The target was a glutamyl-tRNA amidotransferase sequence from Candidatus Glassbacteria, possibly a single domain of the protein. Its binding site was a largely helical surface on which nonpolar and aromatic side chains lay among charged ones.

Target sequence: MSLEERVLEDLKNAMKARDELSTAVLRMLKSQLLLKKTEKDGSKELSDETVQQVFASYAKKIAEAIEQFKAGKREDLVSRHEAELKVIQRYLPEAAGEAEIKAVIEEVIQQTGASGPADMGKVMGQVMGRLKGRADGKLLNQIVRQRLAGN

Starting minibinder, 63 residues: MSSGYSKSELIRRLREAIKKVERYAKEAKKLEKENPGNPFFRALLNAFIEFFFYLLRLLAPVV

Backbone model:
């Protein structure tokens, strides 16, 4: 069963269970996939990788909104969006922990021989490939940049 | 009789509106970052983020 098929099946089940939160989130995820299909030259099939990228992009927007609502002390919106994010995370790989991220970065640096900021692109490409969207690219960029500068 | 937008035209207009609101949220975030703790820029940022998700919810059943 593809990831897209799983989302559609889970949407039907959430509607039958009258799970309003899951229904709303899964409808949103379905809509994001349909919009992505219009971008892909009318293709009717999306790979699981593309589906995960669409969901990760949407999850990132929710996570960034949560940070802003926390800073604005809007705990009602924080709680709502955290619940939505939890539903989306069912379809994403488990996020990599800080120890795993740092280990991957060190391994890539050692394997590539990276020594400074000029090697940033090479390191980021391999790190992102190994983590496969399990970590925020902005966070990875910051950690890799600091590491390559000797921090 | 009043004629609404076709489904595809409605989707296109909503996508354009969503992109504009997202751009405004980024500008509001920049202004809030440049003026930390300013309640006007904080309120403006929150309003655009809420509107962004509201528009996405309006779009979902149309698609």
């Amino acid at each position: 069963m593809s990831l897209e098929e799983r989302v559609l099946e889970d949407l039907k089940n959430a509607m039958k269970a009258r799970d309003e939160l899951s229904t709303a989130v899964l409808r949103m995820l379905k809509s994001q996939l349909l919009l992505k299909k219009t971008e892909k030259d009318g293709s009717k099939e999306l790979s699981d990788e593309t589906v995960q990228q669409v969901f990760a992009s949407y999850a990132k927007k929710i996570a960034e909104a949560i940070e802003q609502f926390k800073a604005g002390k809007r705990e009602d919106l924080v709680s709502r969006h955290e619940a939505e994010l939890k539903v989306i995370q069912r379809y994403l790989p488990e996020a990599a922990g800080e120890a795993e991220i740092k280990a991957v970065i060190e391994e890539v640096i050692q394997q590539t021989g990276a020594s400074g900021p000029a090697d940033m692109g090479k390191v980021m490409g391999q790190v992102m490939g190994r983590l496969k969207g399990r970590a925020d690219g902005k966070l990875l960029n910051q950690i890799v940049r600091q590491r390559l500068a000797g921090n | 009789m009043s004629s609404g937008y076709s489904k595809s035209e409605l989707i296109r207009r909503l996508r354009e509106a969503i992109k504009k609101v997202e751009r405004y949220a980024k500008e509001a975030k920049k202004l809030e970052k440049e003026n930390p703790g300013n309640p006007f820029f904080r309120a403006l940022l929150n309003a655009f983020i809420e509107f962004f998700f509201y528009l996405l919810r309006l779009l979902a059943p149309v698609v």

The binder's second helix made most of the contacts, facing target residues that included Met28, Tyr58, Ala65 and Phe69, while its first helix formed salt bridges with target Glu39 and Lys61. Each trial applied substitutions to the best design so far, called the baseline. All structures and binding effects described here were computed, and would need experiments to confirm them.

Trial 1 changed arginine 42 to glutamine, phenylalanine 53 to tyrosine, leucine 56 to phenylalanine and arginine 57 to lysine. The variant was predicted to engage the target far less tightly than the baseline, and no reliable complex emerged. Binder Phe53 had nestled among target Tyr58, Lys61, Ile62, Ala65 and His81, so an added hydroxyl there and a larger neighbour at 56 may have crowded the site.

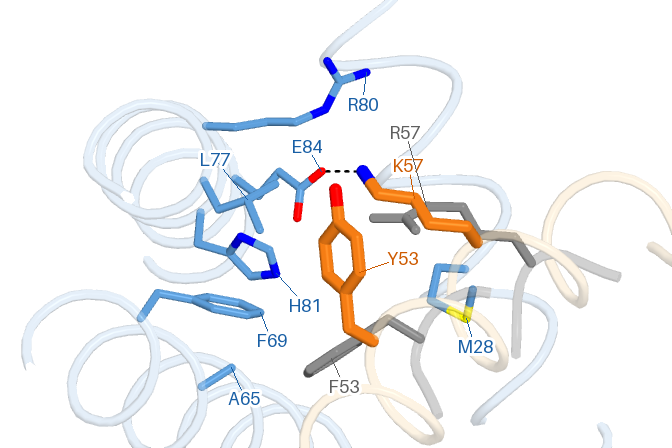
Phenylalanine 53 to tyrosine and arginine 57 to lysine near target Met28, His81 and Glu84, with old side chains gray, new ones orange and target residues blue. In every panel, a dashed line is a polar contact in that particular model; the description keeps to bonds found in a majority of the models.

Trial 2 changed lysine 29 to leucine, arginine 42 to lysine and phenylalanine 52 to serine. In the model, this looked like a large step backward. The binder could not be placed with confidence, perhaps because lysine could not reproduce the hydrogen bonds from Arg42 to target Gln68, or because serine was too small to cover target Lys61 as Phe52 had.

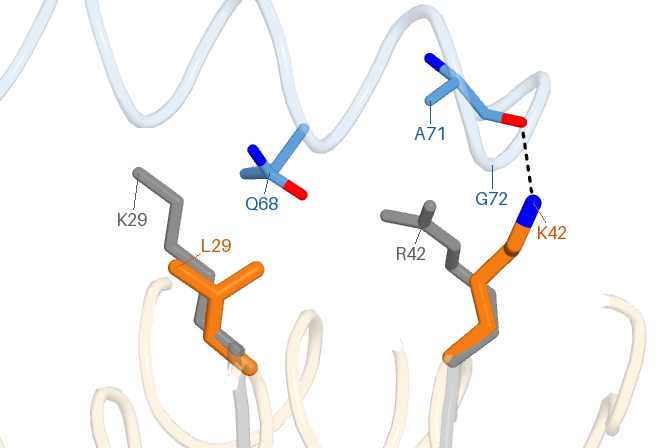
Arginine 42 to lysine and lysine 29 to leucine near target Gln68, Ala71 and Gly72.

In trial 3, glutamate 22 to arginine and valine 63 to leucine were predicted to disfavor complex formation strongly. Binder Glu22, on the first helix, had formed a salt bridge with target Lys61, whereas arginine set one positive charge beside another. Terminal Leu63 kept the contacts with target Leu34 and Leu35 and added Ser31, making the charge reversal the likelier cause.

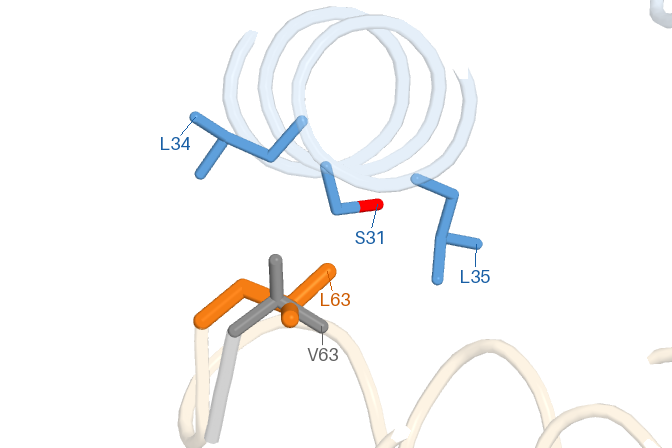
Valine 63 to leucine near target Ser31, Leu34 and Leu35.

Trial 4 changed phenylalanine 53 to leucine and alanine 60 to lysine. The computed verdict was strongly destabilizing for binding, with no dependable arrangement of the two chains. Leucine removed the ring that had lain against target Ile62 and His81, while lysine introduced a long, charged side chain where a methyl group had met target Met28. Either could have spoiled the fit.

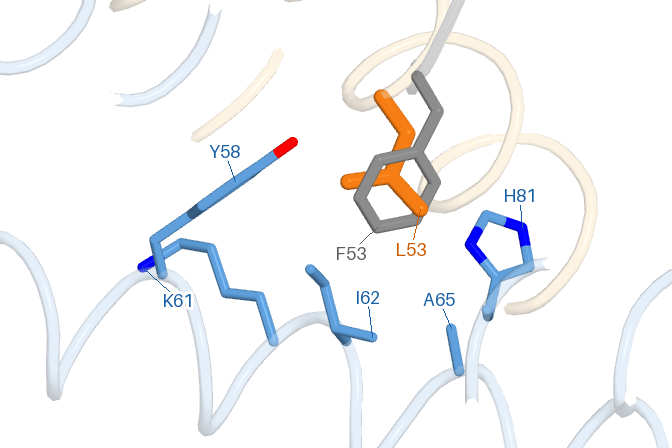
Phenylalanine 53 to leucine near target Tyr58, Ile62 and His81.

Trial 5 changed glutamate 50 to leucine, phenylalanine 52 to tryptophan, leucine 56 to isoleucine and alanine 60 to proline. The prediction flagged a possible large loss of affinity and left the binding geometry unresolved. Leucine could not replace the salt bridge from binder Glu50 to target Arg74, and proline may have distorted the second helix near target Met28.

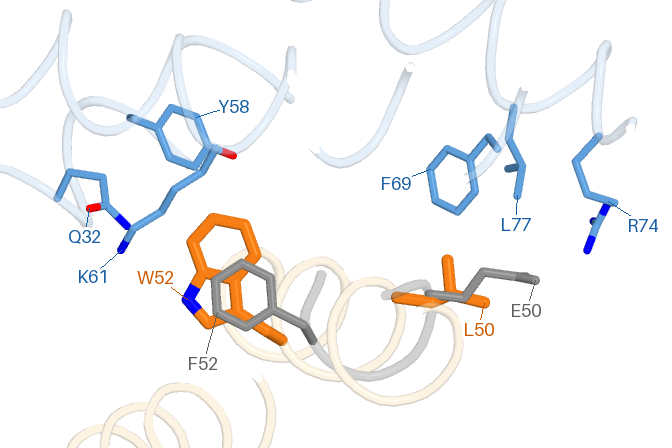
Glutamate 50 to leucine and phenylalanine 52 to tryptophan near target Lys61, Phe69 and Arg74.

Trial 6 changed isoleucine 11 to tryptophan, phenylalanine 53 to serine, leucine 56 to isoleucine and valine 63 to histidine. This binder was expected to hold the target far less tightly than the baseline. Its placement was uncertain, but serine offered little of the nonpolar surface of Phe53, and histidine may have suited target Leu34 and Leu35 less well than valine.

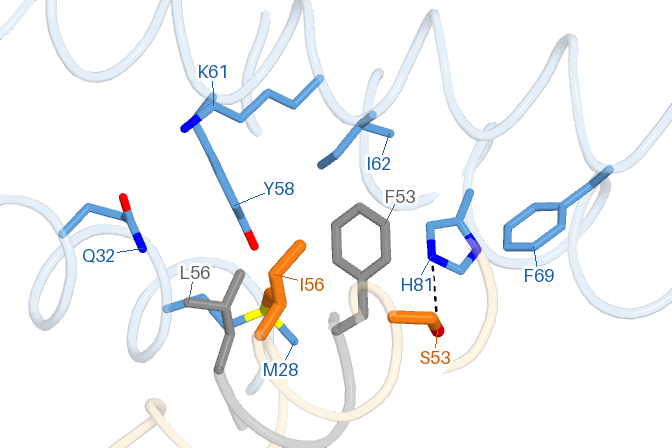
Phenylalanine 53 to serine and leucine 56 to isoleucine near target Met28, Tyr58 and Ile62.

Trial 7 changed glutamate 50 to lysine, phenylalanine 52 to tyrosine, phenylalanine 53 to leucine and leucine 56 to threonine. The modelled mutant looked like a major setback and gave no trustworthy complex. Lysine presumably repelled target Arg74, the former partner of Glu50, while the smaller residues at 53 and 56 had less surface to offer target Tyr58 and its neighbours.

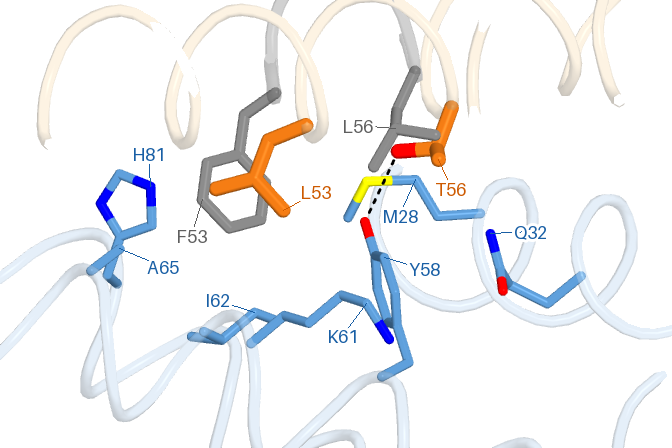
Phenylalanine 53 to leucine and leucine 56 to threonine near target Met28, Tyr58 and His81.

In trial 8, lysine 29 to tyrosine, asparagine 46 to glutamate and phenylalanine 53 to methionine were computed to weigh heavily against complex formation. No convincing orientation was found. Glutamate put a charge where Asn46 had touched target Phe69, and flexible methionine may have filled the space by target Ile62 and His81 less well than a flat ring.

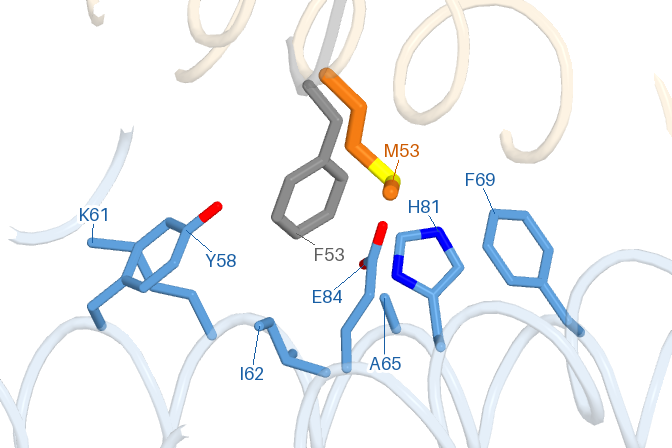
Phenylalanine 53 to methionine near target Ile62, Phe69 and His81, with the variant laid onto the baseline's pose.

Trial 9 changed glutamate 50 to aspartate, leucine 56 to asparagine and leucine 59 to phenylalanine. The calculation judged the set strongly destabilizing for binding and left the new contacts undefined. Aspartate kept the charge but had less reach toward target Arg74, and polar asparagine was plausibly a poor replacement for leucine against target Met28 and Tyr58.

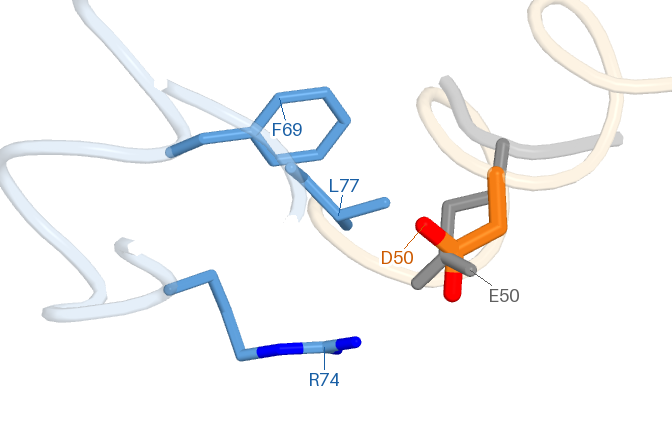
Glutamate 50 to aspartate near target Phe69, Arg74 and Leu77, with the variant laid onto the baseline's pose.

Trial 10 changed arginine 57 to asparagine, leucine 59 to valine and valine 63 to leucine. The model pointed to a possible loss of affinity. Asn57 escaped the like charge of target Arg80 but gave up a salt bridge to target Glu84, and binder Arg15 lost its bridge to target Glu39. Neither Val59 nor Leu63 held target Leu35. These losses apparently outweighed new contacts with target Ser31 and Thr38.

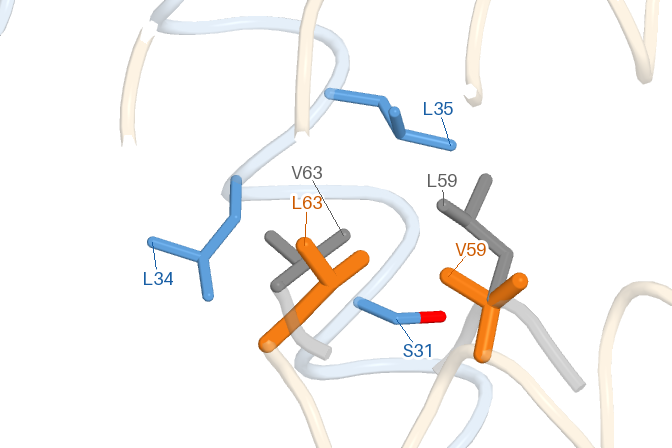
Valine 63 to leucine and leucine 59 to valine near target Ser31, Leu34 and Leu35.

Trial 11 changed leucine 45 to threonine and leucine 56 to methionine. The variant was predicted to engage the target more tightly, and it replaced the starting design as the baseline. Unbranched Met56 retained target Met28 and Tyr58 and also reached Gln32. Thr45 stayed against target Gln68, which gained hydrogen bonds from binder Lys29, Glu32 and Asn46, although binder Arg57 lost its salt bridge. Either substitution could have supplied the benefit.

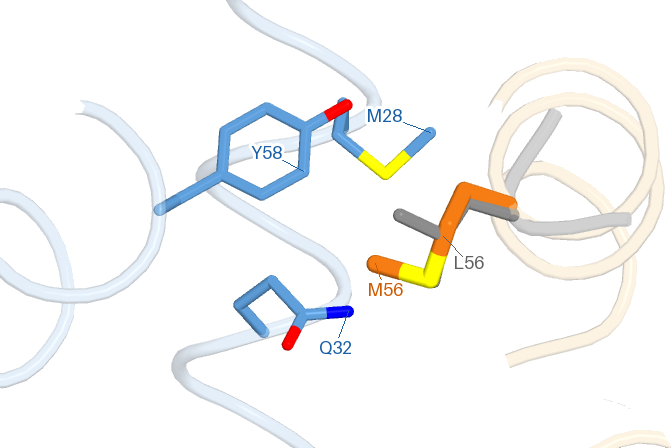
Leucine 56 to methionine near target Met28, Gln32 and Tyr58.

Trial 12 changed arginine 15 to methionine, arginine 42 to lysine and methionine 56 to glutamine. As modelled, it looked like a step backward. Met15 still touched target Leu35 but could not pair with target Glu39, and Lys42 only grazed the target. Gln56 kept only target Tyr58, suggesting that length without nonpolar character was insufficient there.

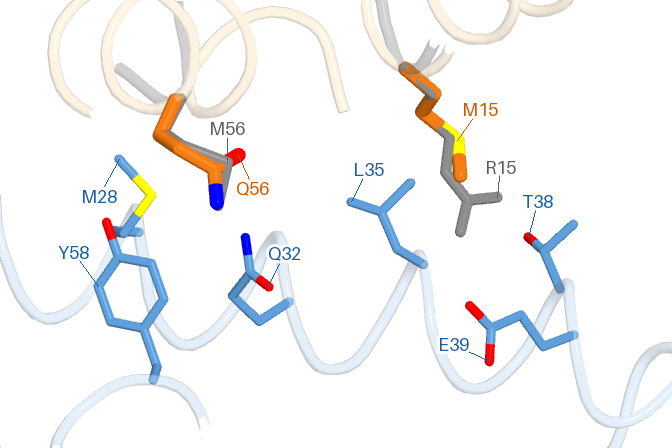
Methionine 56 to glutamine and arginine 15 to methionine near target Met28, Leu35, Glu39 and Tyr58.

In trial 13, arginine 15 to glutamate, lysine 29 to glycine, phenylalanine 52 to glycine and methionine 56 to glutamine were predicted to disfavor complex formation strongly. No credible complex resulted. Glu15 may have repelled target Glu39, while the glycines removed side chains that had met target Gln68 and Lys61 and probably loosened both binder helices.

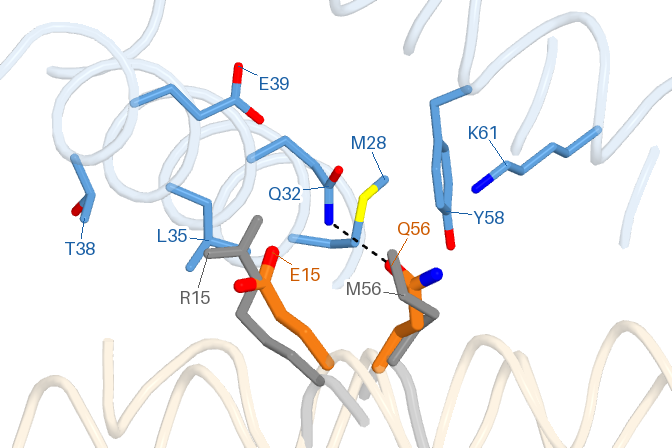
Methionine 56 to glutamine and arginine 15 to glutamate near target Met28, Glu39 and Tyr58.

Trial 14 changed lysine 7 to arginine, arginine 15 to lysine and asparagine 46 to valine. The computed verdict was stabilizing for binding, and all three entered the baseline. Arg7 made no steady contact, and Lys15 kept target Leu35 without the salt bridge to Glu39. Val46 may have given target Phe69 a better nonpolar partner, but the hydrogen bonds to target Gln68 disappeared, so the contacts did not fully explain the gain.

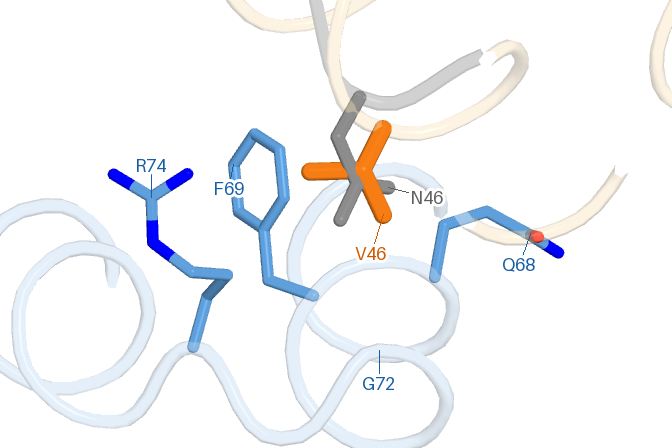
Asparagine 46 to valine near target Gln68 and Phe69.

Trial 15 changed isoleucine 49 to leucine, glutamate 50 to glycine and phenylalanine 53 to histidine. The prediction flagged a possible large drop in affinity. Leu49 preserved the contacts with target Ala65, Gln68 and Phe69. The damage more likely came from Gly50, which lost target Arg74 and Leu77, and the more polar His53, which lost target Tyr58 and Ala65.

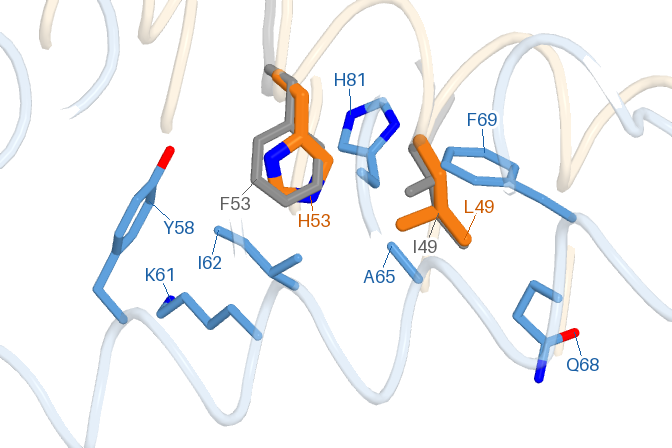
Phenylalanine 53 to histidine and isoleucine 49 to leucine near target Ile62, Ala65, Phe69 and His81.

Trial 16 changed lysine 19 to alanine, alanine 43 to arginine, isoleucine 49 to leucine and phenylalanine 52 to methionine. This binder was expected to engage the target more tightly and became the baseline. Positions 19 and 43 had no steady target contacts, while Leu49 and Met52 kept their predecessors' partners. Binder Phe53 exchanged target Tyr58 for Phe69, and Met56 gained target Lys61, so repacking may have helped.

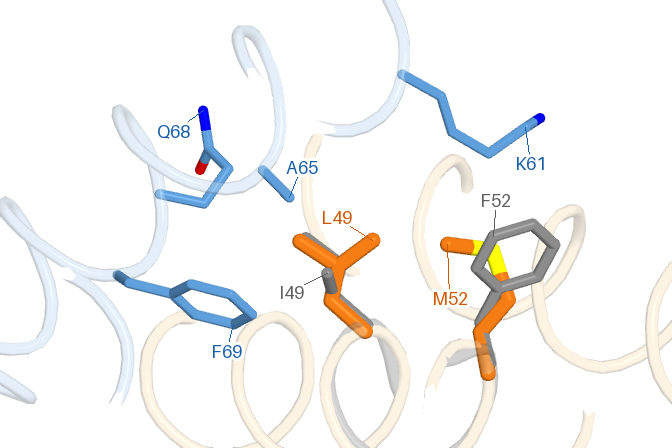
Isoleucine 49 to leucine and phenylalanine 52 to methionine near target Lys61, Ala65, Gln68 and Phe69.

Trial 17 changed glutamate 32 to lysine, glutamate 50 to leucine, phenylalanine 53 to leucine and leucine 59 to threonine. In the model it looked like a large step backward, with no reliable placement. Binder Glu32 and Leu59 had only brushed the target, so the likelier causes were removal of the Phe53 ring and of the charge paired with target Arg74.

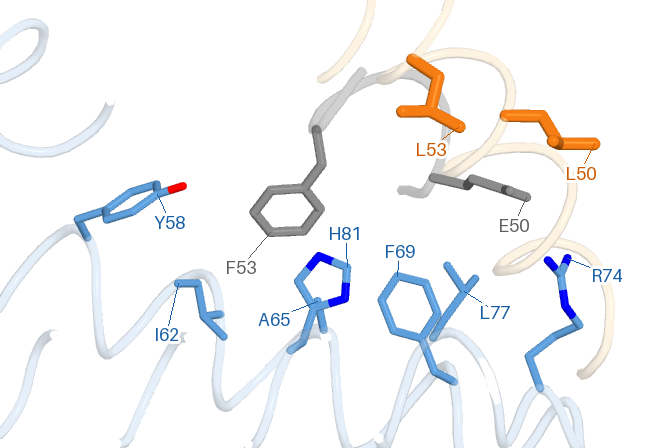
Phenylalanine 53 to leucine and glutamate 50 to leucine near target Phe69, Arg74 and His81, with the variant laid onto the baseline's pose.

The best design came from trial 16 and also carried the substitutions of trials 11 and 14. It had a confidently modelled interface and was predicted to bind far better than the starting design.

Final sequence: MSSGYSRSELIRRLKEAIAKVERYAKEAKKLEKENPGNPFFRRLTVAFLEFMFYLMRLLAPVV

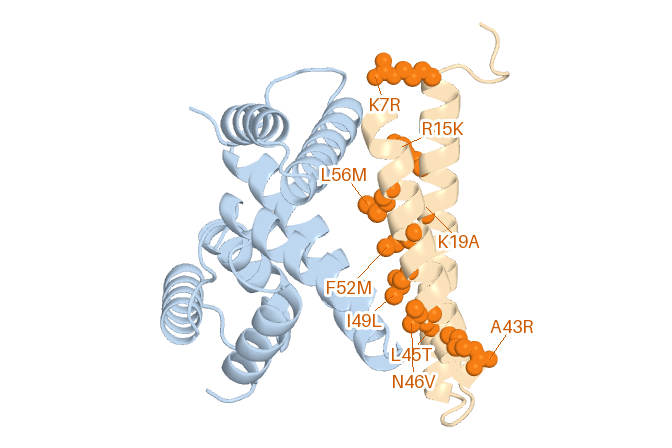
The final complex, with the target pale blue, the binder pale orange and side chains that differ from the start as orange spheres.

Overall, the predictions favored a binder helix with a nonpolar face centred on Phe53, lying against target Lys61, Ile62, Ala65, Phe69 and His81. Every variant that replaced this phenylalanine fared far worse, although none changed it alone. Around it, the favored combination placed aliphatic Val46 and Leu49 on target Phe69, flexible Met52 on target Lys61, Met56 across target Met28 and Tyr58, and small Ala60 beside target Met28. Binder Thr45 met target Gln68, and Val63 covered target Leu34 and Leu35.

At the edges, the predictions favored glutamates at binder positions 22 and 50, paired with target Lys61 and Arg74, and arginine at 42 beside target Ala71 and Gly72. Because substitutions always came in groups, the features to avoid remained inferences: positive charge facing those two basic target residues, polar side chains at 56, serine or glycine at 52, and helix-breaking residues along the binding face.